User: How does this minibinder sit on its target, a bacterial universal stress protein?

Target: MINIKKILVPIDFSETAELSLRYAASFAMEFGSQIHLLHVIEEEAMHPGNLEDPLHTMERWEKEAAEKLAALAARDQYKSLEISHAVRGGLTYETIIDEAQAKGVDLIIIGAHGESGFVDAWLGGTSYEVARKAPCPVLTVKATAHGFVQP

Starting binder: SIPVTLDLKFYNEKFGGTLILTLEGELDDDLDADEETIAEQVREMAKAMTYMKENPEEILKQQ

Backbone model:
């Protein structure tokens, strides 16, 4: 019997990340799993430019991301589920792996997008590195028009 | 419809490497219909995960 108690869902607010959350919700309904949503603010997003106050800018981005995560978790379709969420700063795939270890995650469900959200496959995208290095099974959800022109 | 690929990557120490189980399917734009399709895909993934856990030698036949 598969024992899936805690599922980590990295969220970059793309459509593919939201699709991965729908799969996580279906797992949770089936197995009674807890869902933990994680958004990572990359250090490269803090790149120099017009930032007058980097610390207050980071605090604002963290607050905005936390509000978006809370809104996702509060959607009616997830109301019966136990959903927690966090915002972290760092290198994206490393931060995902660290969170999975710290929370004792049993499954990571991550979206992969060929063109806009995640750089997939050949270029070493976040989902690829997470799948390769995670301490638990990883389900990659891919939804792309490019790869599925069927007969 | 929207093609979806589900890759479940599972580390199996008996093989010293990685098992990837792939399920292909399609989602429509109808939210209610997609929820049942997702649930069926999840149940298939869970059955496959359970089967491979109970039958680890089958991984040799699928690589």
């Amino acid at each position: 019997m598969i024992n899936i108690k805690k599922i980590l869902v990295p969220i970059d607010f793309s459509e593919t990340a939201e699709l991965s959350l729908r799969y996580a919700a279906s797992f949770a309904m089936e197995f009674g799993s807890q869902i933990h949503l994680l958004h990572v603010i990359e250090e490269e997003a803090m790149h120099p430019g017009n930032l007058e106050d980097p610390l207050h800018t980071m605090e604002r981005w963290e607050k905005e991301a936390a509000e978006k995560l809370a809104a996702l978790a509060a959607r009616d379709q997830y109301k019966s589920l136990e959903i927690s969420h966090a915002v972290r700063g760092g290198l994206t795939y490393e931060t995902i792996i660290d969170e999975a270890q710290a929370k004792g995650v049993d499954l990571i469900i991550i979206g992969a997008h060929g063109e806009s959200g995640f750089v997939d496959a050949w270029l070493g995208g976040t989902s690829y590195e997470v799948a390769r290095k995670a301490p638990c099974p990883v389900l990659t959800v891919k939804a792309t028009a490019h790869g599925f022109v069927q007969p | 419809s929207i093609p979806v690929t589900l890759d479940l990557k599972f580390y199996n120490e008996k093989f010293g490497g990685t098992l990837i189980l792939t399920l292909e399917g399609e989602l429509d734009d109808d939210l209610d219909a997609d929820e049942e399709t997702i649930a069926e895909q999840v149940r298939e993934m869970a059955k496959a995960m359970t089967y491979m856990k109970e039958n680890p030698e089958e991984i040799l036949k699928q690589q």

Reply: The binder's first strand pairs with the target's strand from Val138 to Lys142, while its first helix lies against target Tyr23, Phe27 and Phe31. All structures and binding outcomes here are predictions, with no measurements behind them. Each mutant is compared with the parent sequence, the best design so far.

User: What about binder Asp34 to Pro with Glu35 to Asp?

Reply: Both original helix residues graze target Arg22. Computed binding is essentially unchanged, so the parent stays. Asp35 forms a salt bridge with that arginine while Pro34 makes no lasting contact, apparently for no net benefit.

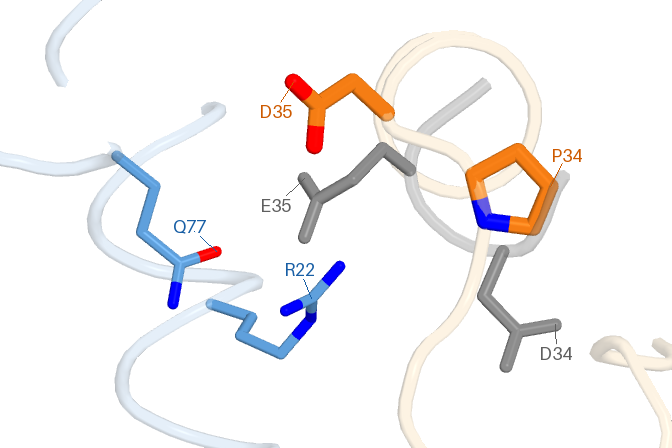
Asp34 to Pro and Glu35 to Asp near target Arg22, with old side chains gray, new ones orange and target residues blue. Each close-up shows one of several predicted models, with close polar atoms joined by dashes; the text counts only contacts that most of the models share.

User: And Leu6 to Trp with Val42 to Glu?

Reply: Strand residue Leu6 rests against target Tyr23 and Val141, and helix residue Val42 against target Ser26 and Phe27. The pair is expected to reduce affinity sharply. No reliable binding arrangement emerges; tryptophan's bulk or a buried glutamate charge could be responsible.

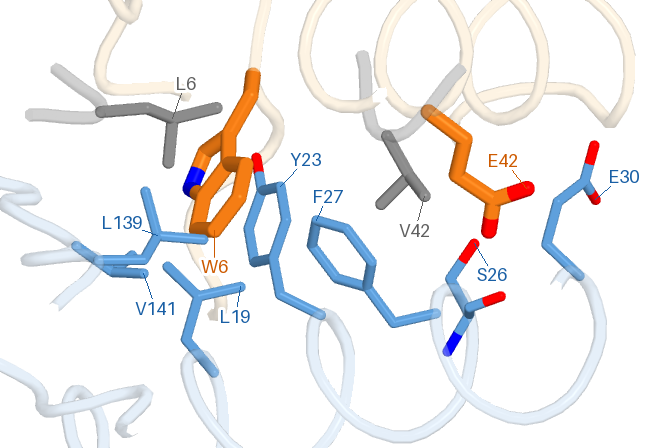
Leu6 to Trp and Val42 to Glu, overlaid on the parent's pose near target Tyr23, Phe27 and Val141.

User: Glu35 to Asp, Arg43 to Pro and Ala46 to Ser?

Reply: Along the helix, Glu35 brushes target Arg22, Arg43 meets target Glu30, and Ala46 meets target Phe31. Computed binding falls steeply. The binder cannot be placed with confidence, perhaps because proline disrupts the helix, though its effect is not isolated.

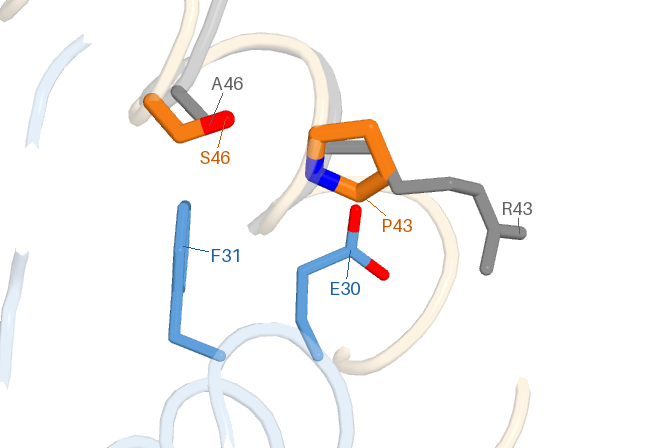
Arg43 to Pro and Ala46 to Ser beside target Glu30 and Phe31.

User: Leu6 to Met, Glu26 to Ser and Lys53 to Thr?

Reply: Only Leu6 has steady partners, target Tyr23 and Val141. This mutant is computed to be unfavorable. Met6 keeps both and adds target Leu139, and Thr53 grazes target Ile2, so the contacts do not explain the loss.

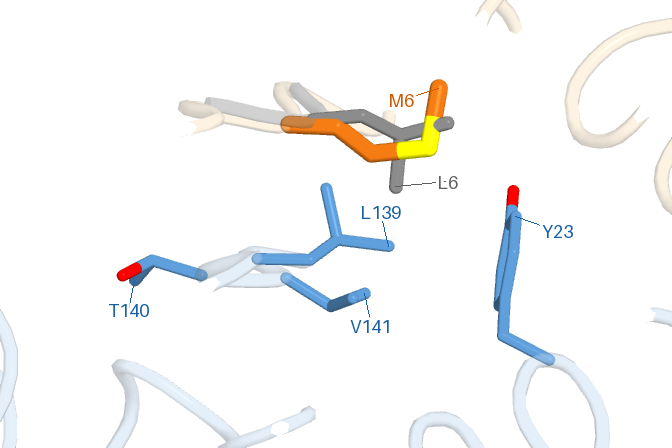
Leu6 to Met among target Tyr23, Leu139 and Val141.

User: What does Ile38 to Pro do?

Reply: Ile38 leans from the helix onto target Arg22 and Tyr23. Computed binding goes down. Proline only skims target Ser26, so it probably costs hydrophobic contact and may also distort the helix.

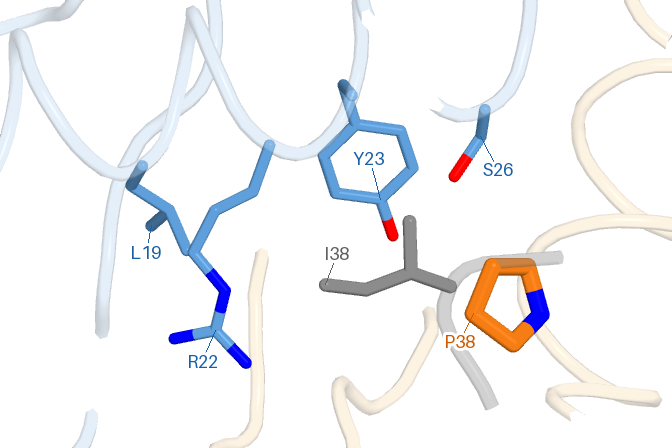
Ile38 to Pro near target Arg22, Tyr23 and Ser26.

User: Ala39 to Tyr, Arg43 to Tyr and Thr50 to Trp?

Reply: In the helix, Ala39 lightly touches target Ser26, Arg43 contacts target Glu30, and Thr50 contacts target Met1. The combination is computed to be strongly unfavorable. Its placement is uncertain; three large rings may overcrowd this face.

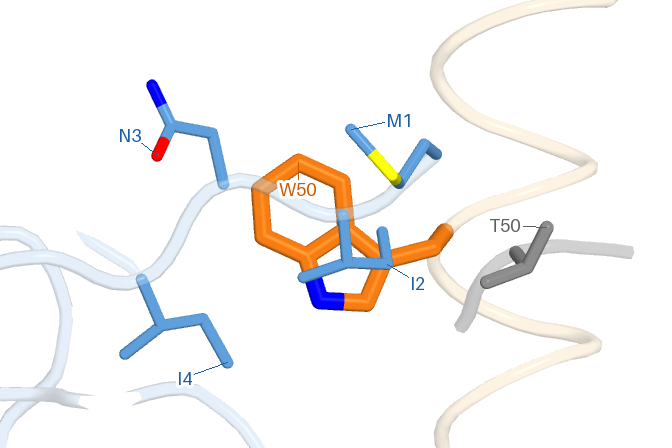
Thr50 to Trp, overlaid on the parent's pose near target Met1 and Ile2.

User: Val42 to Tyr alone?

Reply: Val42 nestles against target Ser26 and Phe27. The substitution is expected to reduce affinity greatly. No dependable pose remains, suggesting that the two helices approach too closely here for a long side chain, which also fits the glutamate mutant.

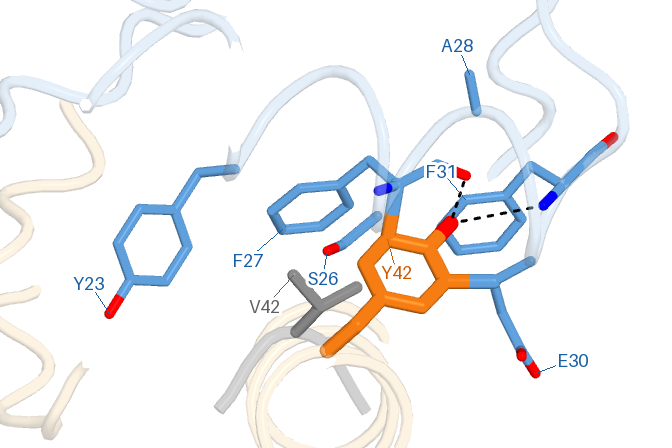
Val42 to Tyr beside target Ser26 and Phe27.

User: Asp34 to Glu?

Reply: Asp34 just reaches target Arg22. Computed binding holds about level, and the parent is retained. The longer glutamate lies against the arginine and forms a salt bridge, but competition with water may cancel the benefit.

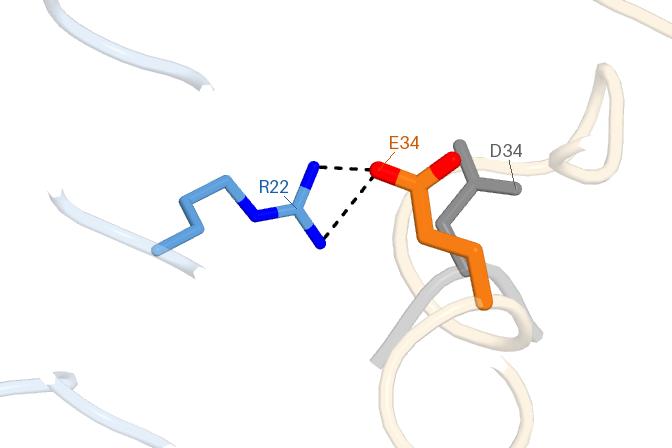
Asp34 to Glu beside target Arg22.

User: Val4 to Glu with Glu26 to Asp?

Reply: Val4, in the first strand, loosely borders target residues including Leu19, Tyr23 and Val141; Glu26, in the second, has no steady partner. Computed binding drops. The binder sits differently, with Glu4 out of steady contact and Asp26 grazing target His146. A charge may be poorly suited to valine's largely nonpolar surroundings.

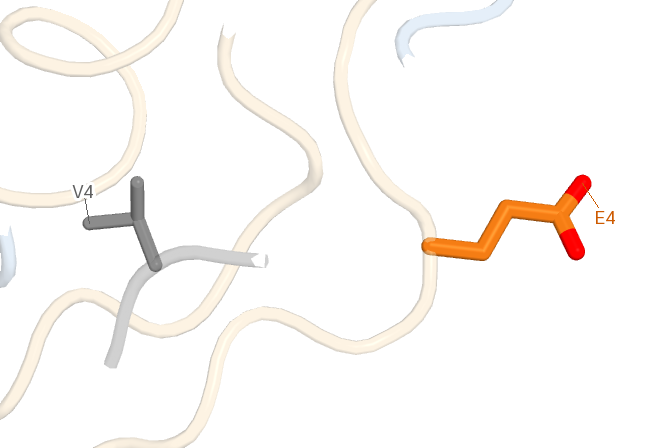
Val4 to Glu, with the parent binder overlaid on the mutant's pose.

User: Gln41 to Tyr with Met45 to Leu?

Reply: In the helix, Gln41 touches and hydrogen-bonds to target Tyr23, and Met45 contacts target Leu139. The pair is expected to enhance affinity, and this mutant becomes the parent sequence. Tyr41 lies against target Tyr23 without the hydrogen bond, while Leu45 reaches both target Phe27 and Leu139. Better hydrophobic fit is the likely reason, though neither substitution can be credited alone.

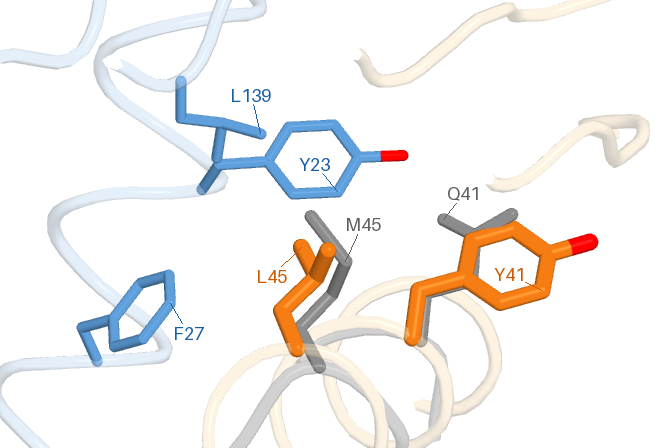
Gln41 to Tyr and Met45 to Leu near target Tyr23, Phe27 and Leu139.

User: Thr5 to Trp with Leu6 to Phe?

Reply: Thr5 pairs through its backbone with target Lys142, and Leu6 contacts target Tyr23 and Val141. Computed binding goes far down. Those contacts survive and Trp5 leans on the lysine, but binder Leu27 loses target Leu19, Leu45 loses target Phe27, and Arg43 loses its salt bridge to target Glu30. The rings may wedge other parts of the interface apart.

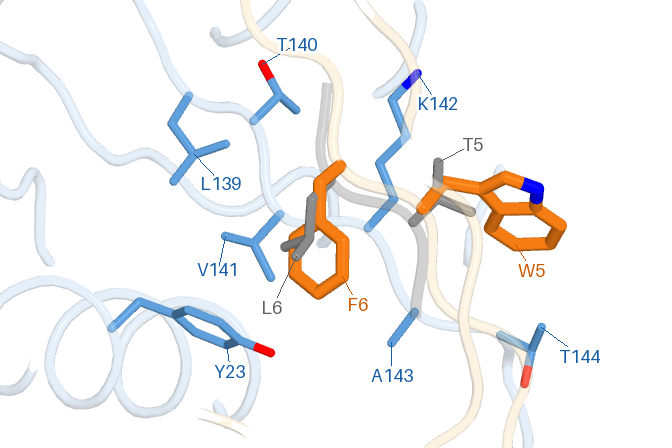
Thr5 to Trp and Leu6 to Phe near target Tyr23, Val141 and Lys142.

User: Asp7 to Ala, Leu8 to Phe and Ala46 to Thr?

Reply: Asp7 pairs with the backbone of target Thr140, Leu8 touches target Leu139, and Ala46 touches target Phe31. This set is computed to be highly unfavorable. All three contacts persist, and Phe8 reaches target Pro137, which binder Met49 loses; binder Arg43's salt bridge also disappears. The larger side chains may displace their neighbors.

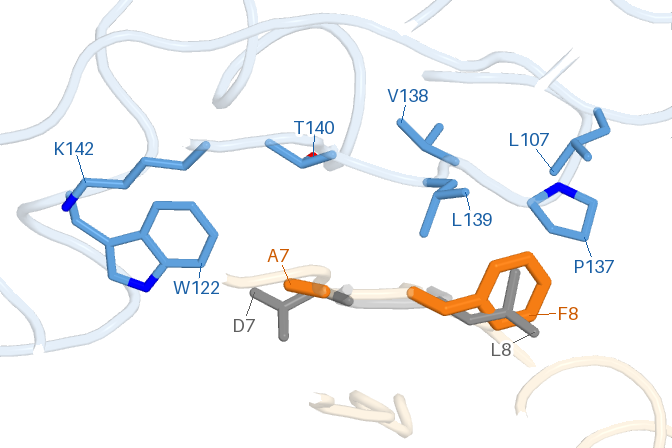
Asp7 to Ala and Leu8 to Phe near target Pro137, Leu139 and Thr140.

User: Binder Ile2 to Val, Leu27 to Pro and Glu54 to Leu?

Reply: Ile2 skims target Thr144 and His146, Leu27 rests on target Leu19, and Glu54 brushes target Met1. Together they are expected to reduce affinity. Val2 settles against target Thr144, but Pro27 and Leu54 have no steady partners. Proline may also weaken the second strand by removing a backbone hydrogen-bond donor.

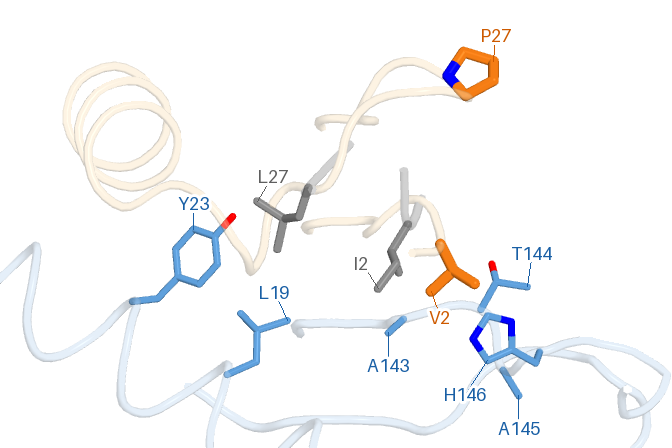
Ile2 to Val and Leu27 to Pro near target Thr144 and Leu19.

User: What about Lys9 to Tyr?

Reply: Lys9, in the first strand, touches target Ala131 and pairs with the backbone of target Val138. Computed binding goes up, and Tyr9 joins the parent sequence. It keeps the backbone bond while covering target Ala131, Val138 and Thr140. A broad ring probably suits this uncharged patch better than a flexible, charged chain.

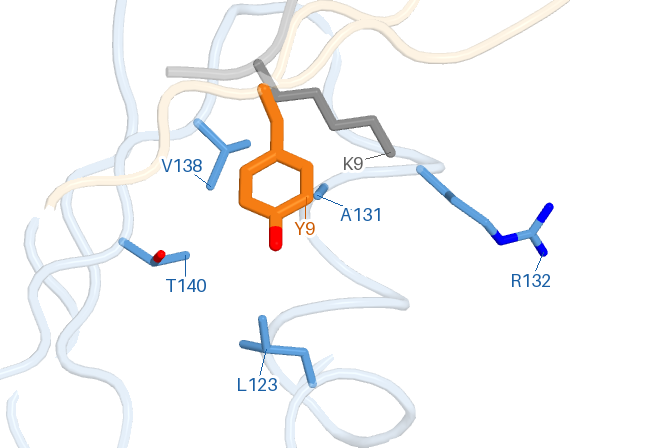
Lys9 to Tyr near target Ala131, Val138 and Thr140.

User: Tyr9 to Arg with Phe10 to Leu?

Reply: Tyr9 covers that patch, and Phe10 sits on target Pro137. The pair is computed to be unfavorable. Leu10 keeps its partner. Arg9 hydrogen-bonds to target Ala131 and touches target Arg132, but its side chain leaves target Val138 and Thr140, which may contribute. Binder Leu45 also loses target Phe27.

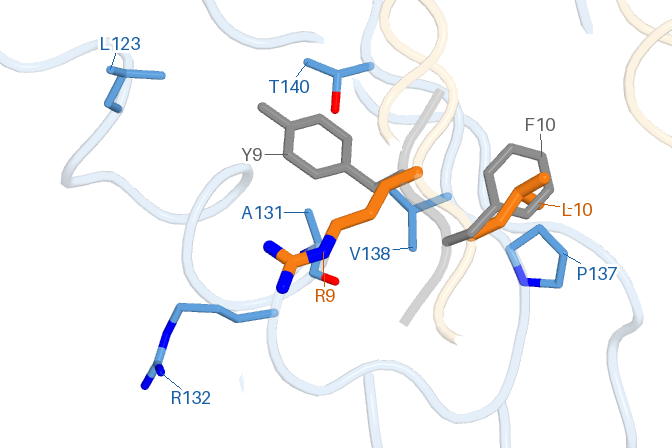
Tyr9 to Arg and Phe10 to Leu near target Ala131, Arg132 and Pro137.

User: Asp7 to Asn, Asp34 to Asn and Lys47 to Asp?

Reply: Asp7 has its backbone bond to target Thr140, Asp34 grazes target Arg22, and helix residue Lys47 has no steady partner. This mutant is computed to be favorable and becomes the parent. Asn7 keeps the bond, while Asn34 and Asp47 make no lasting contact.

Elsewhere, binder Tyr11 meets target Pro135, Gly17 forms a backbone bond with target Arg132, and Asp32 takes over Glu35's salt bridge to target Arg22. The side chains of binder Leu8 and Tyr9 lose target Leu139 and Val138, respectively. The gain may be indirect and cannot be assigned to one substitution.

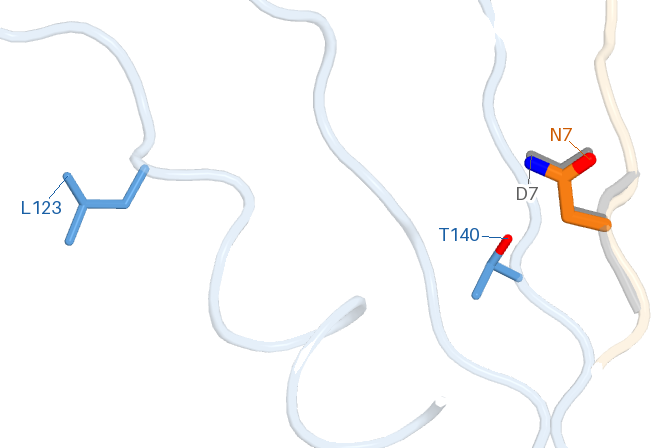
Asp7 to Asn near target Leu123 and Thr140.

User: Phe10 to Val?

Reply: Phe10 rests on target Pro137. Predicted affinity is about the same, so the parent stays. Val10 loses that contact while binder Met49 gains target Leu107, suggesting that the ring is dispensable.

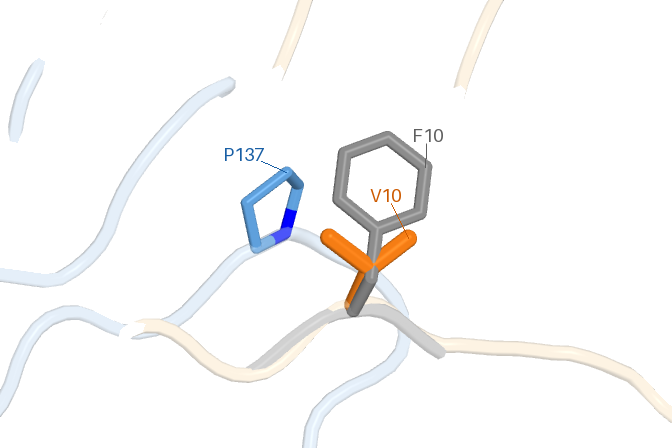
Phe10 to Val beside target Pro137.

User: Which design is best overall, and what does this target want?

Reply: The best carries Asp7 to Asn, Lys9 to Tyr, Asp34 to Asn, Gln41 to Tyr, Met45 to Leu and Lys47 to Asp. Its computed binding is far better than the starting design's, with a confidently modelled interface.

Final binder: SIPVTLNLYFYNEKFGGTLILTLEGELDDDLDANEETIAEYVRELADAMTYMKENPEEILKQQ

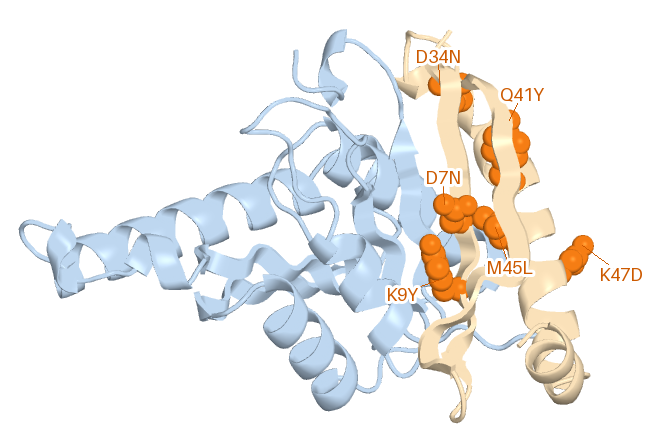
The final complex, with the target pale blue, the binder pale orange and substituted side chains as orange spheres.

The predictions favor a strand whose backbone at binder positions 3, 5, 7 and 9 pairs with the target, with leucine at 6 and tyrosine at 9. On the helix, they favor Ile38 and Tyr41 against target Tyr23, compact Val42 against target Ser26 and Phe27, and Leu45 against target Phe27 and Leu139, although Tyr41 and Leu45 are supported only as a pair. New salt bridges to target Arg22 from positions 34 or 35 offer little.

They disfavor proline at binder position 38 and bulk at 42. With less certainty, because the substitutions come in groups, they also disfavor proline at 27 or 43, negative charge at 4 or 42, and aromatic rings at 6 or 8.